# Designing a minibinder for a fungal phosphoglycerate mutase family protein

The target is a phosphoglycerate mutase family protein from Xylariales. Its site consists mostly of helices and loops, with charged side chains among aromatic ones.

Target sequence: MAANKKFTYQAVPTFFLHDNEVTGPEFRATTRPSLGLIDRPYETDAQFDPEGKRTQWERFVYFLEHQNQLGQGKVFYKLAFVIRHGEGYHNVKEAEVGRHAWEDYWATVDGDGHSTWSDAHLTEKGKAQAQTLNAFWRDSTVSIKIPLPQKFYTSPLARCLETTKITYSDLNAPADRPFKPMIKERLRERFGVHTCDRRSPRSWIASNYPDYEIEPSLTEADELWKADVRETESEVADRVAKFLDDVFTSDDSYIISLTAHSGLIRALYNVTNHRDVWVSAGALVPVLIKAEVVE

The starting binder has 82 residues: MRRFDFSNTPSAEDVLDAYFSYGDVLDVAENGDASDEAIQRRVDELREAFVKIGYPEVEGMSRKELLQFAWEYLQAYRESQR

The predicted pose of the binder on its target:
């Protein structure tokens, strides 16, 4: 394996409504029709679609492929279908007790006798949110030709694993691009203190998600989570940059899925210099990422 | 354009966490699972967080004004980190 290359990253605006849409303090991105892909021409349309018979998504994919060819191994583009996991039991508890009580106490314990939120699982509503995404994919891959992801990345936290499984269940994936998600520790929510962000053992993950790939470095016990140290936003951004370094170095897929968490997604926007977009639980919101090789 | 002080990064991050916690309550409220009281509690928590880090002017703001102030704070914070 070659060592990871160094890159600079920039989200590429003007393709999705959420890239440019005027947002206010209460704006939240949800799964839009066509995922918010703007109806616009591309420079490749005359070559690809001279008769105007292709969908916006078909024209966008051709454009993306063209941009990667022009990059000649120095500039790379990947479209990331970013998913925030569906509602988990920790979300319900925080809403019930308020932020102060959650931060000061309830986040540090495993549950309250009615529900458990250590490595929080999806609620029934959270599962339904992922089923809505599944229905979206089933319809949109046919009706408007949105491409399925070529590679699937997910956080190892239970709520992301289940969101990924439900979202992509029983879709007609090409035989050469099977559903085999890769679990990446670097996609986790902020480490430490909150039991909902403590990972289950590797053996549990392997047993419950046998079709998923687990990176070799993921340990049996969670050694990244500390009861008395909470990861900073800057530290999350650092590991997101390292995740992107790895993906842009080692994966030639240019359409990928990322299932992660609110704090991780905010860090992704930070690292790629994208405007902040608040992504609702269970929402699918694309971002086009440009990587330029730095020697 | 408002002038913000980001010399205490942990305090800035805490205020932003309060702001995004408000966003989660809105998601719950839209499904009928949270009351107006739960929403107001988050607004009150955000206001208190800003007062604590040196912005007492938020005490006189409406909910809408406070949320706009928080949004402006977020934008300025991100700019300061670039």

All structures and outcomes here are computed, and none has been confirmed by experiment. Each candidate is made from the best design so far, the incumbent, and compared with it.

## 1. F20L

Suppose F20L is introduced into the binder. What happens to binding?

Result: It is predicted to weaken, so F20 stays.

F20, in binder helix 1, rests against target R266 and W278. The leucine variant cannot be placed reliably. Leucine may offer these neighbours less than a ring that can pair with a cation or another aromatic.

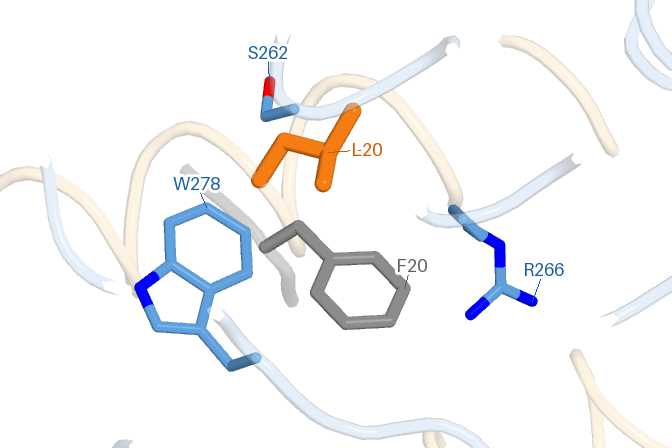
F20L with target S262, R266 and W278, showing the old side chain in gray, the new in orange and target residues in blue. These views use one predicted model apiece and draw its polar contacts as dashes; only those that persist from model to model count as bonds in the text.

## 2. S21H, E30W, E45H and E48H

Do these mutations together hurt binding?

Result: Yes, predicted binding suffers badly, and the set is dropped.

In the incumbent, S21 hydrogen-bonds to target E94, and E30 forms a salt bridge with target R28. In binder helix 2, E45 engages target R99 and H100, while E48 only grazes H100. Losing the salt bridge may matter, but the candidate's pose is uncertain and no mutation can be singled out.

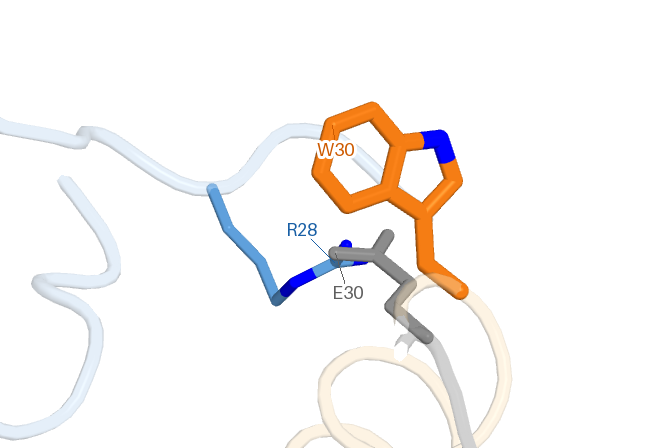
E30W, overlaid on the incumbent's pose, with target R28.

## 3. Q68R

Does the Q68R variant improve binding?

Result: No, modelled binding is about the same, and Q68 stays.

Q68, in binder helix 4, brushes target P25. Arginine likewise only skims target T23, G24 and P25. Binder R41 gains a hydrogen bond to the backbone of target E96, without evident benefit.

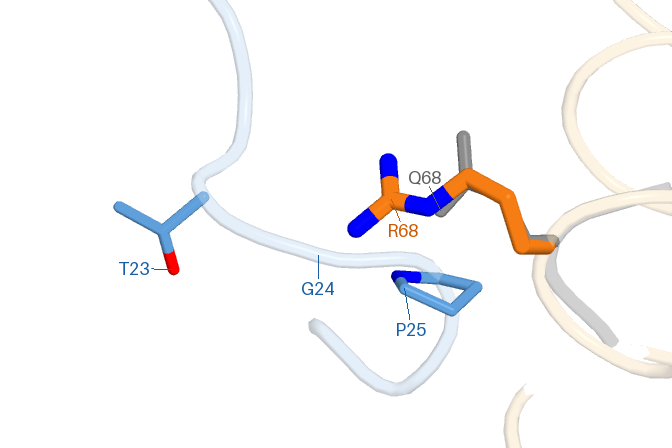
Q68R with target T23, G24 and P25.

## 4. Y22E

Does Y22E weaken or strengthen binding?

Result: It weakens predicted binding and is discarded.

Y22, in binder helix 1, hydrogen-bonds to target E26. Glutamate would put a negative charge near that acid. Repulsion is plausible, though there is no dependable pose to show it.

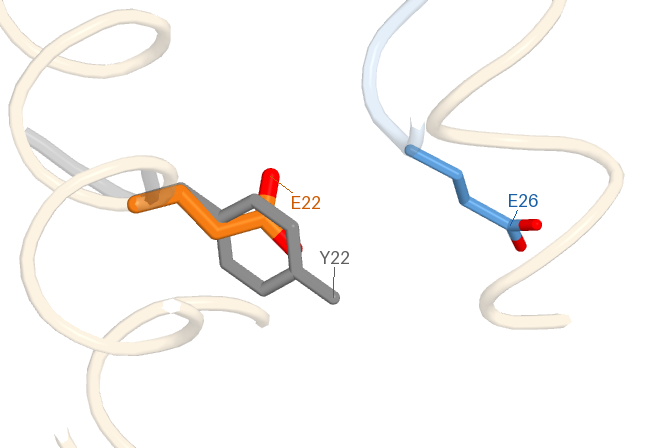
Y22E with target E26.

## 5. E13F, Y19I, E30S and R78Q

In short, what is the expected effect of these mutations?

Result: They are expected to diminish binding greatly, so the incumbent stands.

Binder E13 lies against target E233, and binder Y19 hydrogen-bonds to the backbone of target P25. Salt bridges join binder E30 to target R28, and binder R78 to target E233 and D276. Removing those bridges could be costly, but the candidate's placement is unresolved and the effects are inseparable.

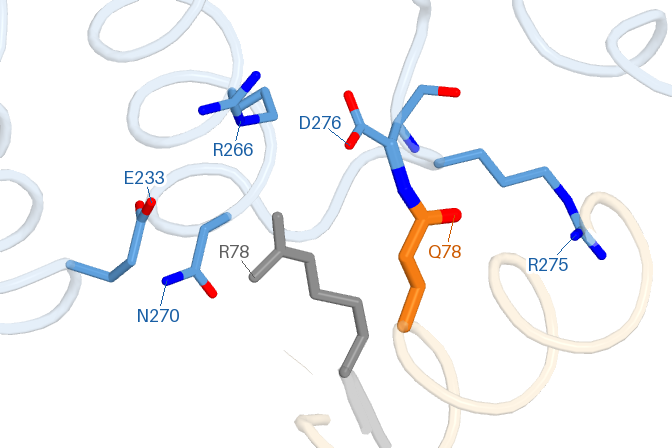
R78Q with target E233, R266 and D276.

## 6. D24N

Suppose the binder receives D24N. What happens to binding?

Result: It is predicted to improve greatly, and this becomes the incumbent.

D24, in binder helix 1, forms a salt bridge with target R84 but sits near the negative target E94. Asparagine gives up the bridge and hydrogen-bonds to E94 and to both the side chain and backbone of target N91. The similarly sized amide probably turns repulsion into attraction, because it can donate hydrogen bonds.

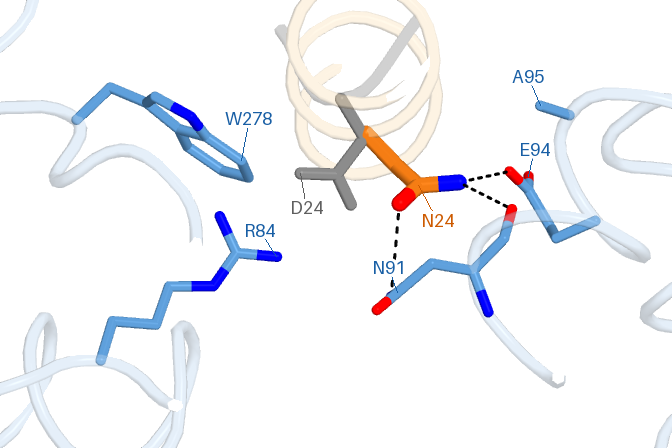
D24N with target R84, N91 and E94.

## 7. D27N

Does D27N hurt binding?

Result: Yes, computed binding falls sharply, so D27 stays.

D27, a helical turn beyond binder N24, now forms salt bridges with target R28 and R84 and hydrogen bonds with target W278 and the A281 backbone. Asparagine makes only glancing contact with them. Between two arginines, the negative charge appears to be what counts: the same substitution can help or harm according to its neighbours.

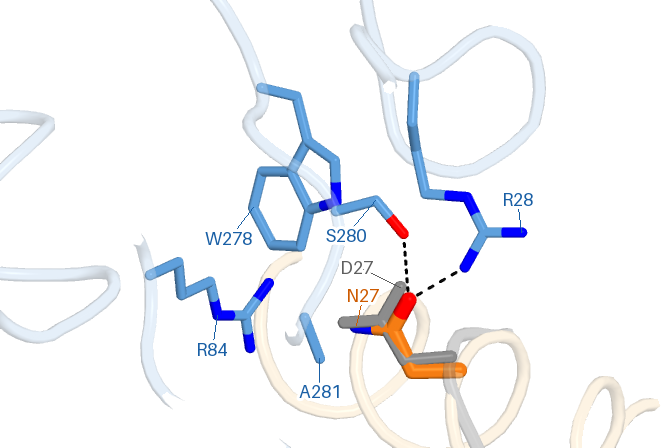
D27N with target R28, R84, W278 and A281.

## 8. F20L, S21R, G23A and R82K

Is this combination an improvement?

Result: No, it is a large predicted regression and is set aside.

F20L is already unfavorable alone. S21R puts a positive charge near target R99, and G23A adds a methyl where the binder backbone hydrogen-bonds to target R28. R82K alters the binder's last residue, which hydrogen-bonds to target N270 and N273. Without a trustworthy pose, their shares of the loss are unknown.

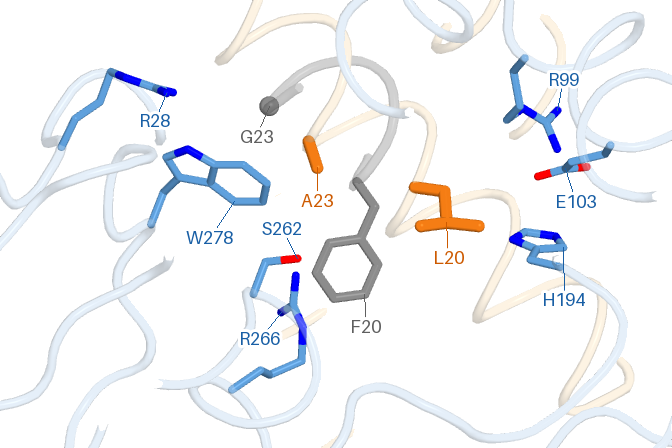
F20L and G23A, overlaid on the incumbent's pose, with target R28, R266 and W278.

## 9. G32D

Does G32D weaken or strengthen binding?

Result: Neither; predicted binding is steady, and G32 stays.

This binder loop glycine just reaches target K125, and aspartate finds no lasting partner. Target R190 trades its salt bridge from binder D17 to E13, and binder G23 and N31 lose hydrogen bonds, with little net effect.

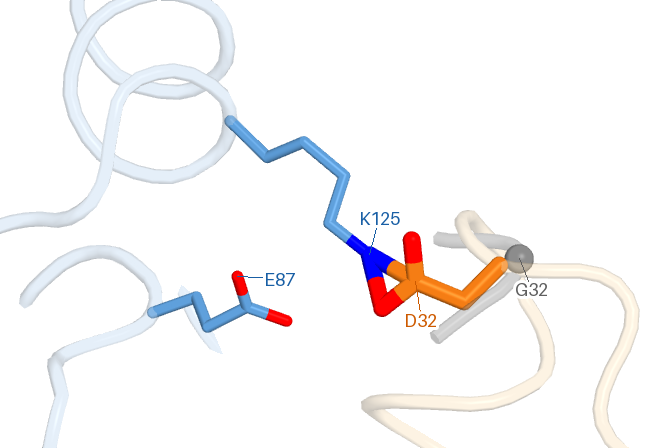
G32D with target E87 and K125.

## 10. G32A

Briefly, what should we expect from G32A?

Result: It is expected to diminish binding and is not kept.

Alanine also has no stable target contact. The backbones of binder D27 and V28 gain hydrogen bonds to target K125, while D27 loses target A281 and binder G23 loses its bond to target R28. Since the larger aspartate is tolerated, size alone is an unlikely cause, and the contacts offer no clear explanation.

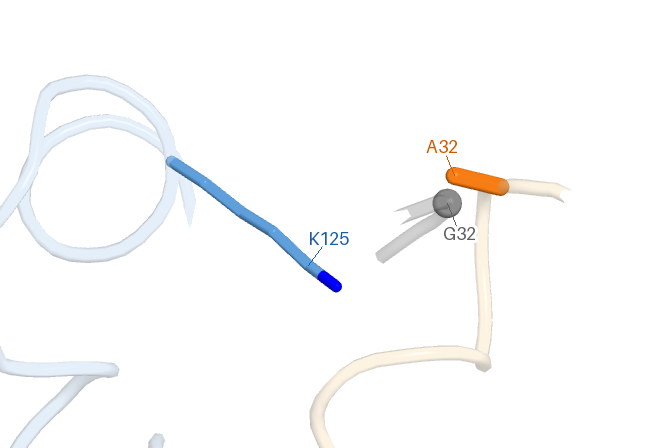
G32A with target K125.

## 11. Y19K, D27N, D33I and E45Q

Suppose these mutations are made together. What happens to binding?

Result: It is predicted to weaken severely, leaving the incumbent in place.

Binder Y19 now only brushes target P25, and binder E45 leans on target H100. D33I removes a salt-bridge partner for target K125, and D27N does the same for target R28 and R84. The new pose is unreliable, but D27N, so damaging alone, may be enough to explain the loss.

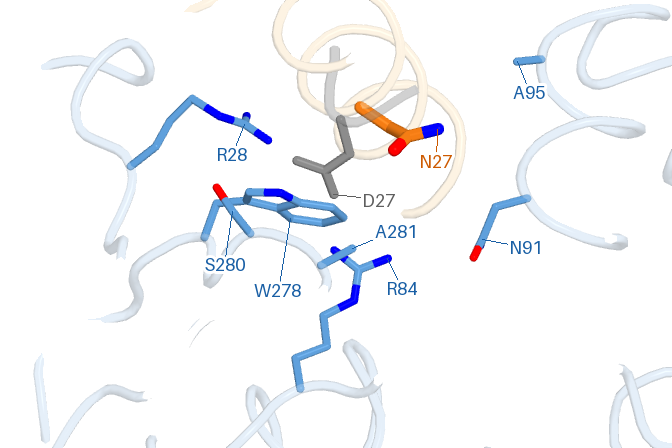
D27N, overlaid on the incumbent's pose, with target R28, R84 and W278.

## 12. L67I

Does L67I hurt binding?

Result: No, it helps in the prediction and joins D24N in the incumbent.

L67, in binder helix 4, sits against target P25, whereas isoleucine meets target F27. Binder Q68 also settles against F27, and binder L26 against target E26, although binder L16 loses its packing. Branching nearer the backbone may suit this target loop better.

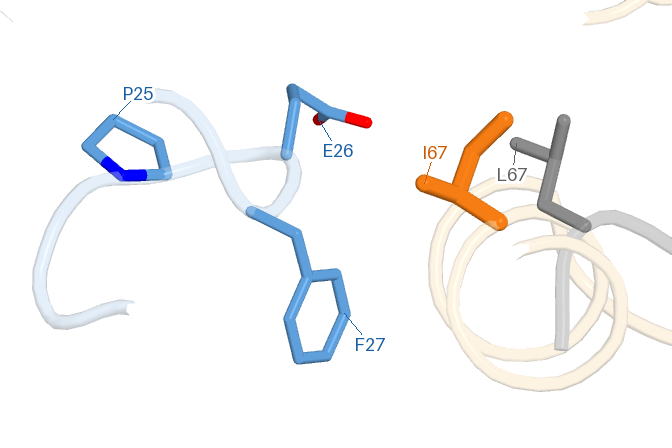
L67I with target P25, E26 and F27.

## 13. F20E, S21H, D33S and Q68A

Does this variant represent an improvement?

Result: Yes, a predicted improvement, and all four mutations are carried forward.

Binder E20 preserves the packing against target R266 and W278 and adds a salt bridge to R266, which leucine could not offer, though it lies near the acidic target E233. Binder H21 keeps serine's hydrogen bond to target E94, adds one to target E103, and nestles against target R99 and W102.

Binder S33 swaps a salt bridge with target K125 for a hydrogen bond, removing a negative charge near target E87. Binder A68 still touches target F27. No single mutation can be credited, and S21H also appears in the unfavorable candidate 2.

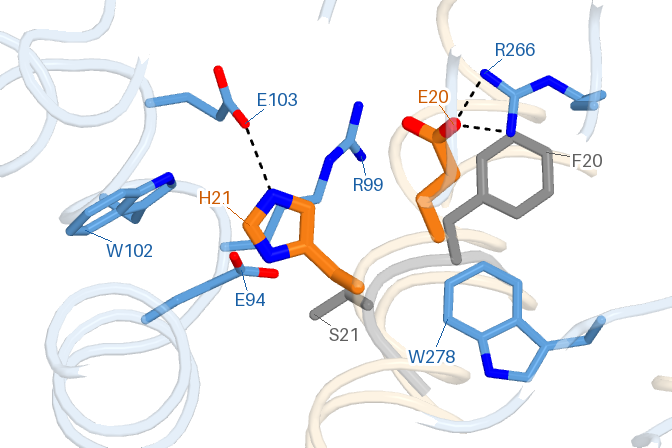
S21H and F20E with target E94, R99, W102, E103, R266 and W278.

## 14. N24H

Does N24H weaken or strengthen binding?

Result: It greatly weakens modelled binding, so N24 stays.

Histidine keeps a hydrogen bond to target E94 but loses those to target N91, lying against target R99 and W278 instead. The binder shifts, and its D14 loses a salt bridge and a backbone hydrogen bond to R99. The ring probably cannot fit as the smaller amide does.

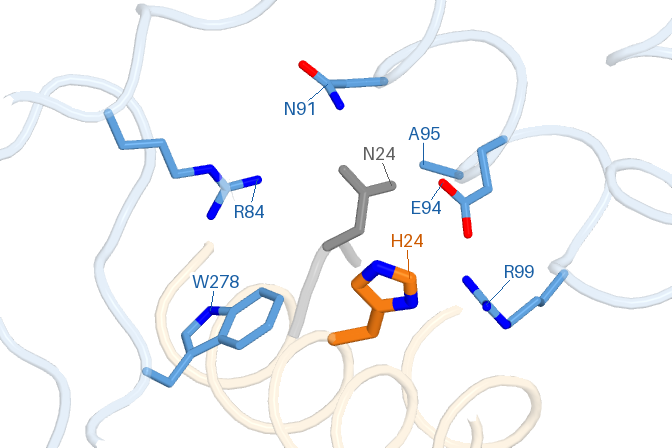
N24H with target N91, E94, R99 and W278.

## What this target wants

Candidate 13 is the best design, predicted to bind far better than the start and with a confidently modelled interface. It carries F20E, S21H, D24N, D33S, L67I and Q68A.

Final sequence: MRRFDFSNTPSAEDVLDAYEHYGNVLDVAENGSASDEAIQRRVDELREAFVKIGYPEVEGMSRKELIAFAWEYLQAYRESQR

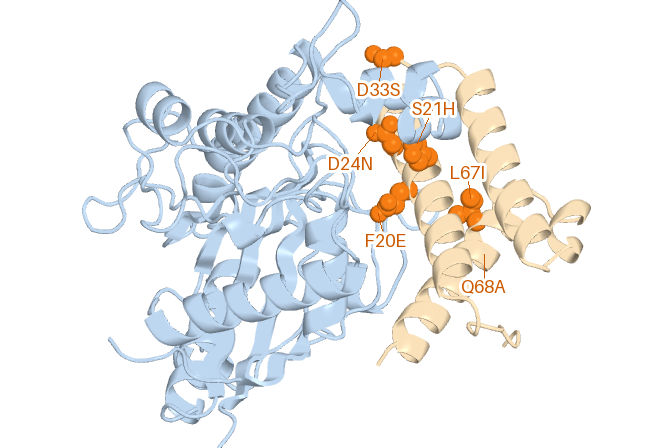
The final complex, with the target pale blue, the binder pale orange and the mutated side chains as orange spheres.

The predictions favor an interface carried by binder helix 1. The clearest preferences are a small neutral amide at 24, for target N91 and E94, and an acid at 27, for target R28 and R84. Tyrosine suits position 22, facing target E26. Position 20 accepts phenylalanine against target R266 and W278, while glutamate there and histidine at 21 are supported only as part of a group. In binder helix 4, isoleucine is favored over leucine at 67.

The predictions argue against leucine at binder position 20, glutamate at 22, aspartate or histidine at 24, asparagine at 27 and alanine at 32. On this mixed-charge surface, they favor matching each side chain's charge and size to its immediate neighbours.